Mutating a minibinder against fluoroacetyl-CoA thioesterase

The target is fluoroacetyl-CoA thioesterase from Acidobacteriota: MSLAPGLTLTLEAPAAPRESAAAVASGALEVFSTPSLVARFEAACLQVVQPHLPGGSTTVGIEVAVKHLKATSIGQPVRCTATVTAVAGRRITFAGELWDAEGRIGEGTHTRMVVDAAAFLARLSR

The starting binder has 90 residues: DVPEEILEAFEEKADQFYEEFKKGETVKFSFYIGGANYTVIFNDPRQFPAVANFIFSELSDVSDVSEDELEDFRDRFERRFDDILRRLRR

Structure prediction before any mutation:
């Protein structure tokens, strides 16, 4: 299947201690943090499209919007599904859904741009 | 040992994954590290590198597997994916 709307990837792993709000300094509690929810979603988006890109290319995130609907204990499974919703030139958009063992904990949208990795980094090192 | 268990789980399901991809179905692969369950669900066989990256990342993050063991696992796991991809192209 080519890089096109409908391409999907689901990644499920237990919420790790390093992903807690306390651990990432985004809150005081030992619960799965909103920044980690975003990181899970971005990682799934990166991985779902990466195999379909030309050699030397990758994607960089430019927008992410999430709703963190429910708290999740450390150790619970967290499942994230990323789906490509549009491909327009170098721009790829995604929808995301996240779940724990009890139900839906988040949802969101994300936009990434396809870049040549070496050229992108070279522009930054000036 | 955990890497061997993951390879065995994949090999037990390899023919099923092949048949599911032939029919255009989604594929689910689950494995365990330290009693915790991890799952990948994907709908295109070209996504095997993403599956490998996820497994490799979780092994190095949550286990005491050595660097040499991780390299050996990566090589062996990727060969299994390559076998399935070649069958699909025939």
């Amino acid at each position: 299947m080519s890089l096109a709307p409908g391409l999907t990837l689901t990644l499920e792993a237990p919420a790790a201690p390093r992903e807690s709000a306390a651990a990432v300094a985004s809150g005081a509690l030992e619960v799965f943090s909103t920044p980690s929810l975003v990181a899970r979603f971005e990682a799934a988006c990166l991985q779902v499209v990466q195999p379909h890109l030309p050699g030397g290319s990758t994607t960089v995130g430019i927008e992410v919007a999430v709703k963190h609907l429910k708290a999740t204990s450390i150790g619970q499974p967290v499942r994230c599904t990323a789906t490509v919703t549009a491909v327009a030139g170098r721009r790829i958009t995604f929808a995301g859904e996240l779940w724990d063992a009890e139900g839906r904990i988040g949802e969101g949208t994300h936009t990434r741009m396809v870049v040549d990795a070496a050229a992108f980094l070279a522009r930054l090192s000036r | 040992d955990v890497p061997e268990e993951i390879l065995e789980a994949f090999e037990e399901k390899a023919d099923q994954f092949y048949e599911e991809f032939k029919k255009g179905e989604t594929v689910k692969f689950s494995f365990y590290i330290g009693g915790a369950n991890y799952t990948v669900i994907f709908n295109d066989p070209r996504q095997f590198p993403a599956v490998a990256n996820f497994i490799f990342s979780e092994l190095s993050d949550v286990s005491d597997v050595s660097e040499d063991e991780l390299e050996d696992f990566r090589d062996r796991f990727e060969r299994r994916f390559d076998d399935i991809l070649r069958r699909l192209r025939r």

The site combines a target strand with nearby helices. The binder's second strand pairs with that strand through backbone hydrogen bonds, from T39 to target E12 and from I41 to target T10. Binder Y38, V40 and F54 cover target L11, A13 and P14, while the binder's second helix reaches target Q47 and R18. All structures and binding effects described here are computed rather than measured.

The first step is Q47L, in the binder's second helix, where the glutamine hydrogen-bonds to the backbone of target T8. Carrying Q47L, the binder is predicted to bind better than the starting design. The leucine rests against target L7, V48 and P51, and binder D44 and P49 gain contacts with target L7 and P51, respectively. Covering this nonpolar patch is probably worth more than the lost hydrogen bond. This variant becomes the running best.

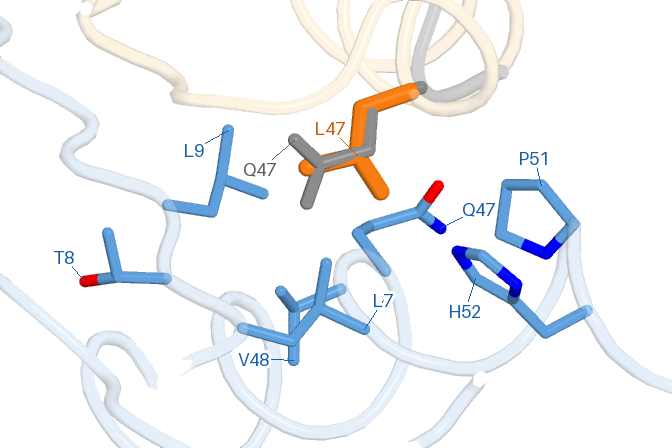
Q47L is shown near target L7, V48 and P51, with the old side chain gray, the new one orange and target residues blue. Here and below, any dashes link polar atoms that lie close in one sampled model; the description keeps to bonds found in a majority of the models.

The next step combines N37R and T39A in the second strand with R46S in the second helix. N37 grazes target E12, A13 and P14, T39 hydrogen-bonds to target E12, and R46 lies against target H52. Predicted binding by this variant surpasses that of the running best. R37 forms a salt bridge with target E12, A39 keeps the backbone pairing, and S46 hydrogen-bonds to target H52, although binder L47 loses target P51. The new charge pair may explain the gain, but no mutation is tested alone. All three are carried forward.

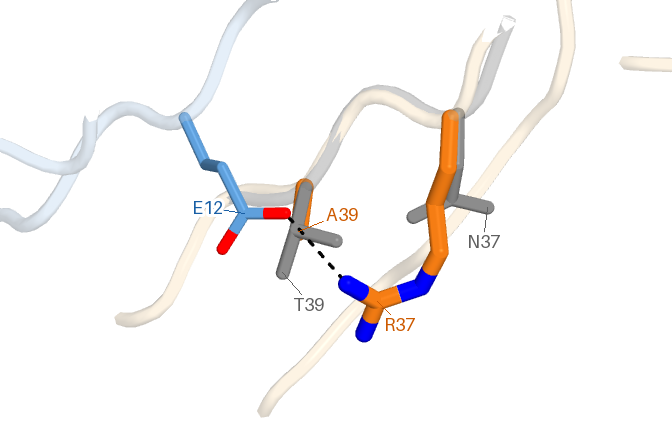
T39A and N37R are shown with target E12.

I33V, A36E and I41Y come next. I33, in the first strand, has no lasting target contact, A36 brushes target P14, and I41 lies against target T10. Applied to this binder, the set is predicted to be detrimental to binding. E36 now meets target P14, and Y41 adds contact with target R79 and a hydrogen bond to target E12. These additions do not explain the loss, and the set is dropped.

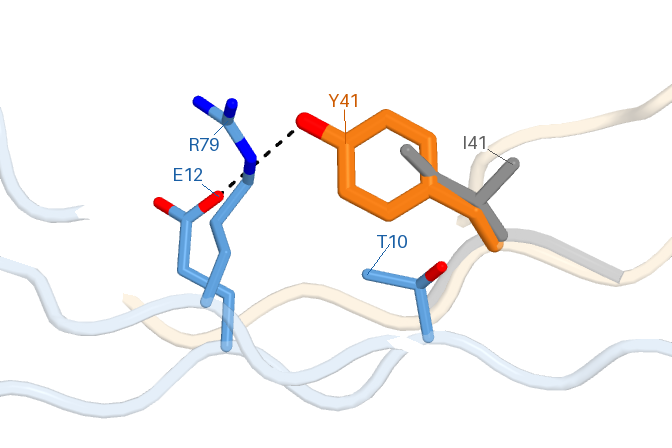
I41Y is shown with target T10, E12 and R79.

V62E changes a second-helix valine that makes no steady contact with the target. Carrying V62E, the binder is expected to attach less firmly. The glutamate does form a salt bridge with target R18, but binder D61 already pairs with that arginine in the running best. A second acid beside D61 may cost more in repulsion and lost hydration than it returns, and V62 stays.

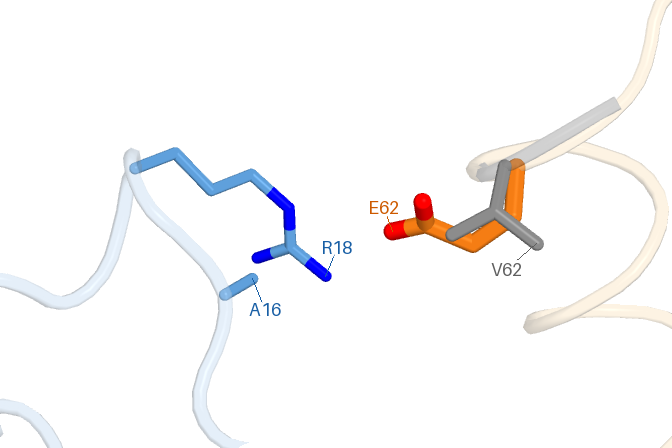
V62E is shown with target A16 and R18.

I41Y is now made alone, replacing the strand isoleucine that sits on target T10. Introducing it decreases the binder's predicted affinity. The tyrosine keeps the backbone pairing and also reaches target R79, so no lost contact accounts for the result. A compact, branched hydrophobic residue may simply fit here better than a large ring, and I41 is retained.

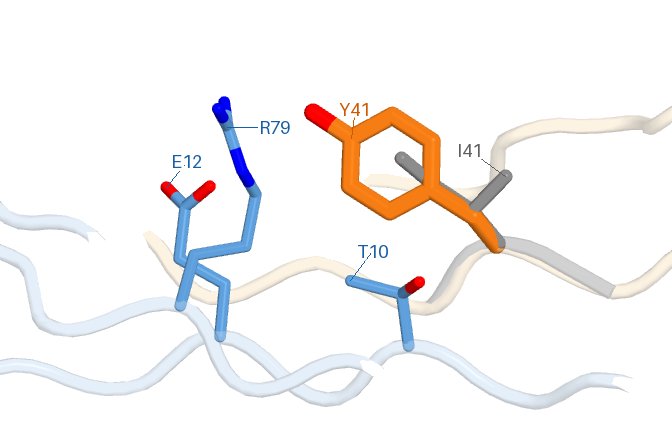
The single mutation I41Y is shown with target T10, E12 and R79.

Another step joins Q16E, in the first helix and off the interface, to A36E and I41Y, whose original residues graze target P14 and cover target T10. With these mutations, the binder is predicted to bind worse than the running best. E36 again touches target P14, and Y41 reaches target E12 and R79. The tyrosine, unfavorable alone, could account for the decline.

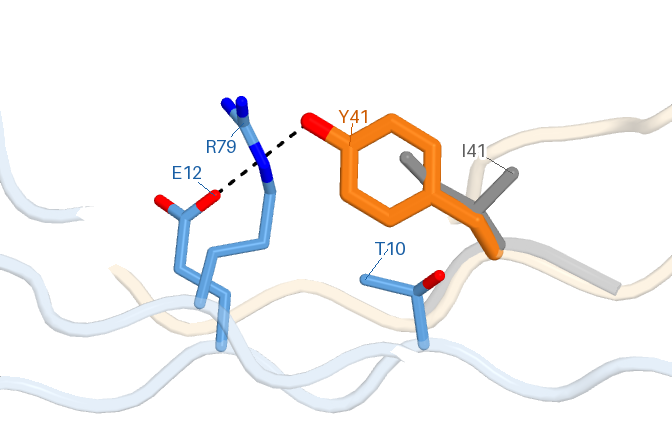
I41Y in this combination is shown with target T10, E12 and R79.

V2D places an acid at the start of the first helix, where the valine has no regular target partner. Computed binding by the V2D variant resembles that of the running best. The aspartate also stays clear of the target, which probably explains the indifference, and it is not kept.

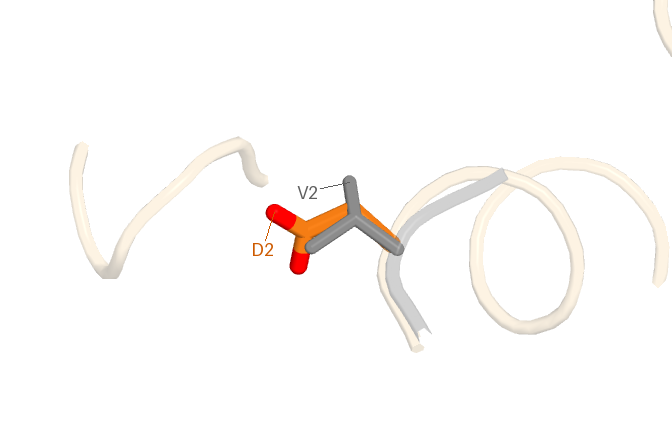
V2D is shown, with no target residue near enough to draw.

F42A removes a ring from the second strand that only skims target T8 and L9. The mutation is predicted to be strongly detrimental to binding. Alanine skims the same residues, while binder N43 gains a backbone bond with target T8 and binder A50 meets target L9. The contacts do not explain so large a loss. F42 may instead support the binder's own fold, holding strand and helix in position.

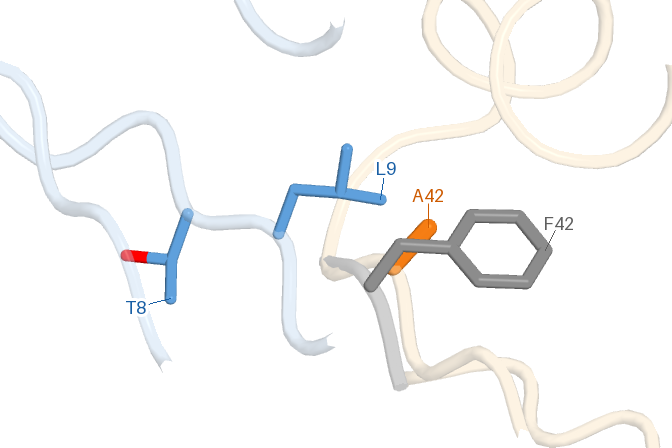
F42A is shown with target T8 and L9.

E8R reverses a charge in the binder's first helix, at a position without steady target contact. Carrying E8R, the binder is expected to attach about as firmly as before. The arginine finds no target partner either, so the charge here seems to matter little. The running best is unchanged.

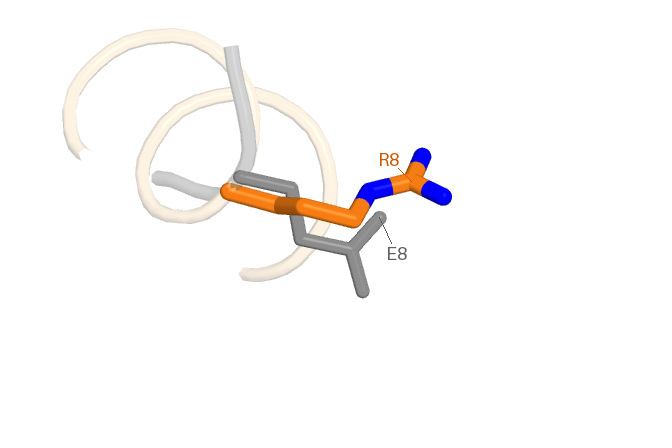
E8R is shown, with no target residue in drawing range.

The following step combines I41Y, V62E and, in the third helix, D68E. Of the original residues, only I41 consistently touches the target, at T10. Introducing the three lowers modelled affinity. Y41 adds contacts with target E12 and R79, E62 pairs with target R18, and E68 remains off the interface. The first two mutations are each unfavorable alone, and probably remain so together.

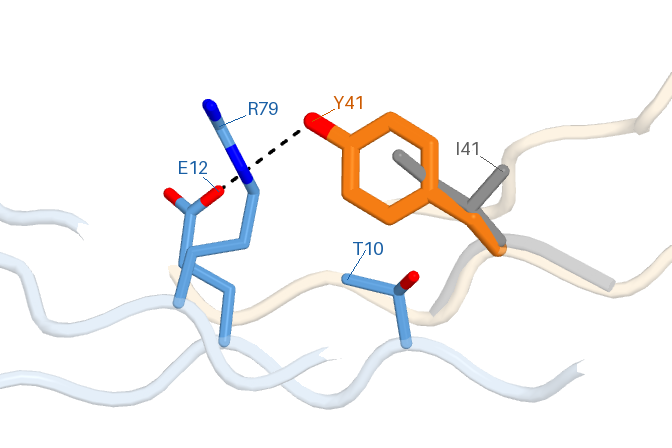
I41Y from this variant is shown with target T10, E12 and R79.

A36I and Y38F alter the second strand, and N53P the second helix. A36 lightly touches target P14, Y38 covers target A13 and P14, and N53 hydrogen-bonds to target Q47. Carrying all three, the binder is predicted to bind far worse than the running best. I36 and F38 both contact target P14, and F38 keeps target A13, but P53 loses target Q47. Proline also lacks the backbone NH that a helix needs, making it a plausible but unisolated cause.

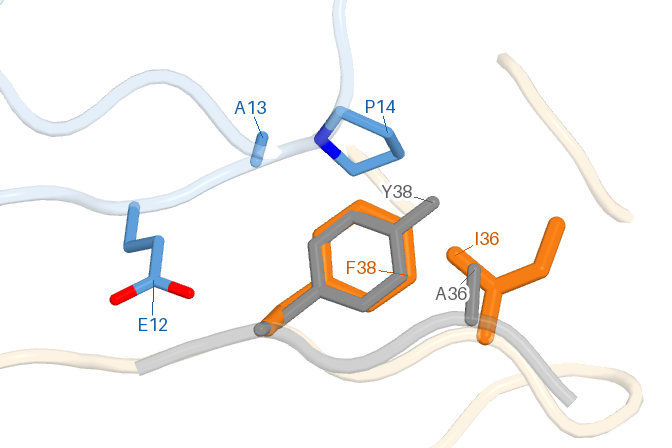
Y38F and A36I are shown with target E12, A13 and P14.

I41S, L47V and N53Y replace residues that touch, in turn, target T10, target L7 and V48, and target Q47. Predicted binding by this variant trails far behind that of the running best. S41 keeps its backbone bond but no longer packs against target T10, and Y53 touches target Q47 without a hydrogen bond. V47 keeps the leucine's partners and adds target L9. The losses at binder positions 41 and 53 may both contribute, though the three effects cannot be separated.

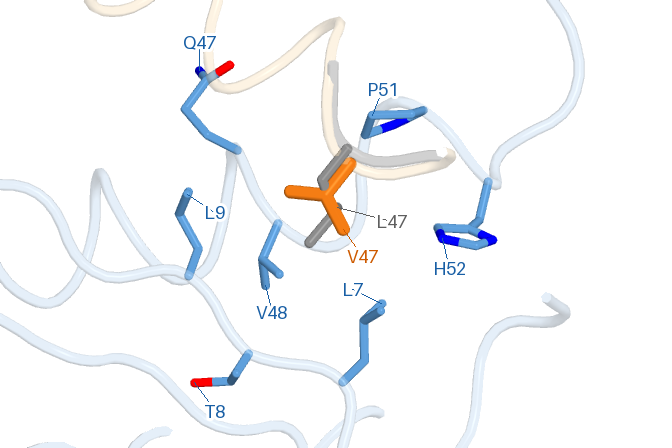
L47V is shown among target residues including L7, L9 and V48.

I41D, N43F and L47H follow. I41 covers target T10, the loop residue N43 hydrogen-bonds to the backbone of target G6 and T8, and L47 sits on target L7 and V48. Applied together, the mutations are predicted to be highly detrimental. D41 still meets target T10, and H47 adds target P51 and a bond to the backbone of target V48. F43, however, loses the loop's hydrogen bonds, and binder P49 leaves target P51. Those losses, or polar groups replacing nonpolar ones, could be responsible.

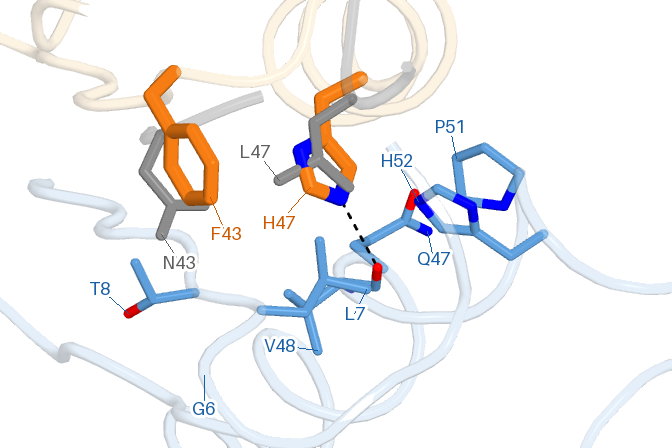
L47H and N43F are shown with target residues including G6, T8, V48 and P51.

R37F, D44F and E58V exchange charged residues for hydrophobic ones. R37 pairs with target E12, D44 in the loop bonds to the backbone of target M1, and E58 in the second helix grazes target A13. Carrying these mutations, the binder is expected to attach less firmly. F37 lies on target E12 and F44 on target M1 and L7, while V58 has no steady partner. The new packing apparently fails to replace the salt bridge and hydrogen bond.

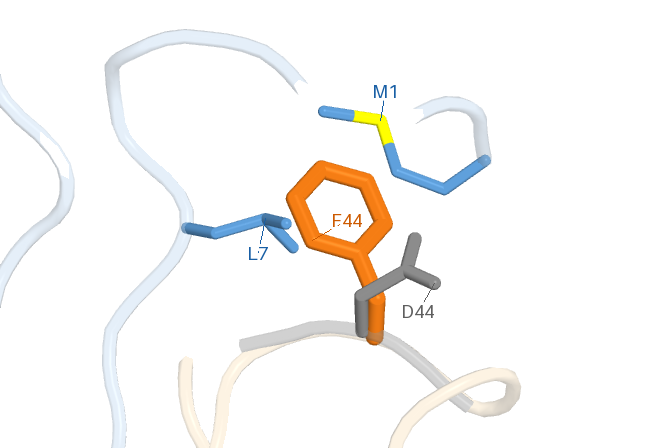
D44F is shown with target M1 and L7.

A39E, N43Y and A50N span strand, loop and helix. A39 pairs with target E12, N43 bonds to target G6 and T8, and A50 rests on target Q47. Introducing the set sharply decreases predicted affinity. E39 gains a salt bridge with target R79 but sits close to the like charge of target E12. Y43 loses the bond to target T8, N50 adds target P51, and binder D44, L47 and P49 each lose an interaction. Repulsion and a disturbed loop are both plausible causes.

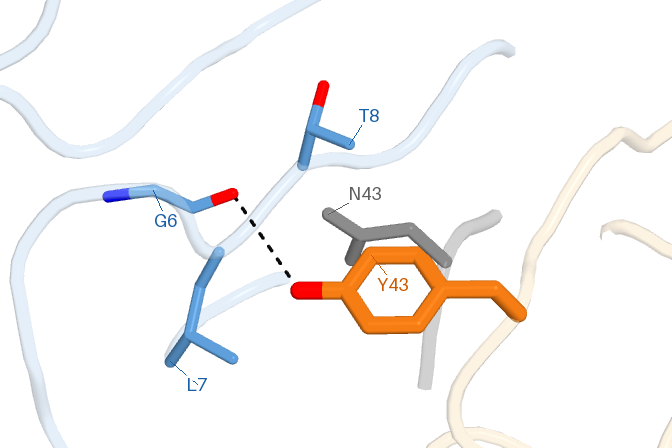
N43Y is shown with target G6, L7 and T8.

R90Q changes the binder's C-terminal residue, which has no stable target contact. Carrying R90Q, the binder is predicted to bind like the running best. The glutamine is likewise uninvolved, presumably too far from the site to matter, and is not kept.

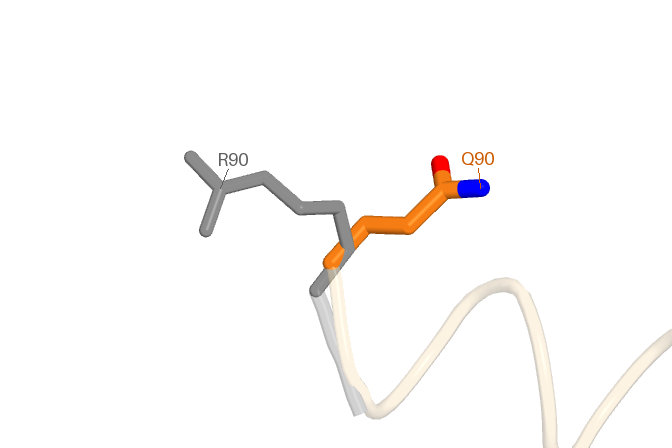
R90Q is shown, with no target residue close enough to include.

Y38D, L47I and E58W replace the ring on target A13 and P14, the leucine on target L7 and V48, and the glutamate that brushes target A13. Computed binding by this variant falls far below that of the running best. The binder cannot be placed reliably on the target, so its new contacts are unknown. Putting an acid on the nonpolar surface that Y38 covered is one possible cause.

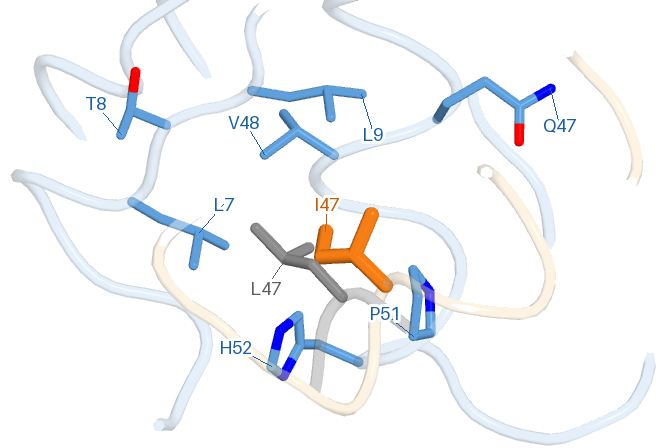
L47I is shown with target residues including L7, V48 and P51.

The best design overall comes from the second step and carries N37R, T39A, R46S and Q47L. It is predicted to bind far better than the start, with a confidently modelled interface: DVPEEILEAFEEKADQFYEEFKKGETVKFSFYIGGARYAVIFNDPSLFPAVANFIFSELSDVSDVSEDELEDFRDRFERRFDDILRRLRR

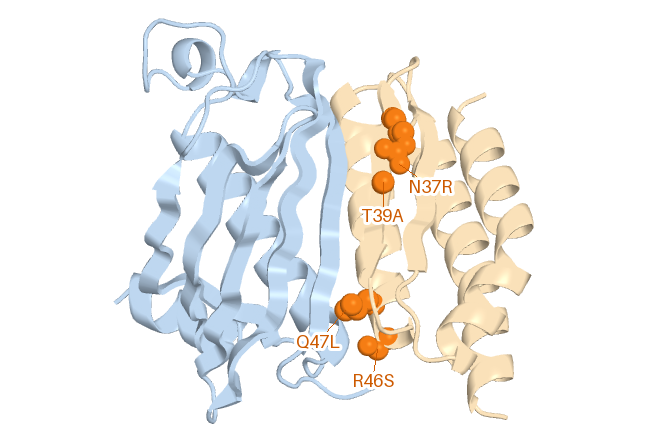
The final complex is shown with the target pale blue, the binder pale orange and the side chains that differ from the start as orange spheres.

For this target, the predictions favor a binder strand whose backbone pairs with target E12 and T10 at binder positions 39 and 41, with isoleucine at 41 and phenylalanine retained at 42. They favor leucine at 47, on the nonpolar patch of target L7 and V48. As a group, they also favor a positive residue at 37 and a small one at 39 beside target E12, with serine at 46 bonding to target H52. The best design keeps Y38, V40 and F54 over target L11, A13 and P14, hydrogen-bonding side chains at 43, 44 and 53, and D61 opposite target R18, although none of these is tested alone.

The predictions disfavor tyrosine at binder position 41, alanine at 42 and glutamate at 62, even though each brings new contacts. Less certainly, because the evidence comes from combinations, they argue against acids at 38 or 39, small polar residues at 41, proline at 53, and aromatic rings in place of the polar residues at 37, 43, 44 and 53.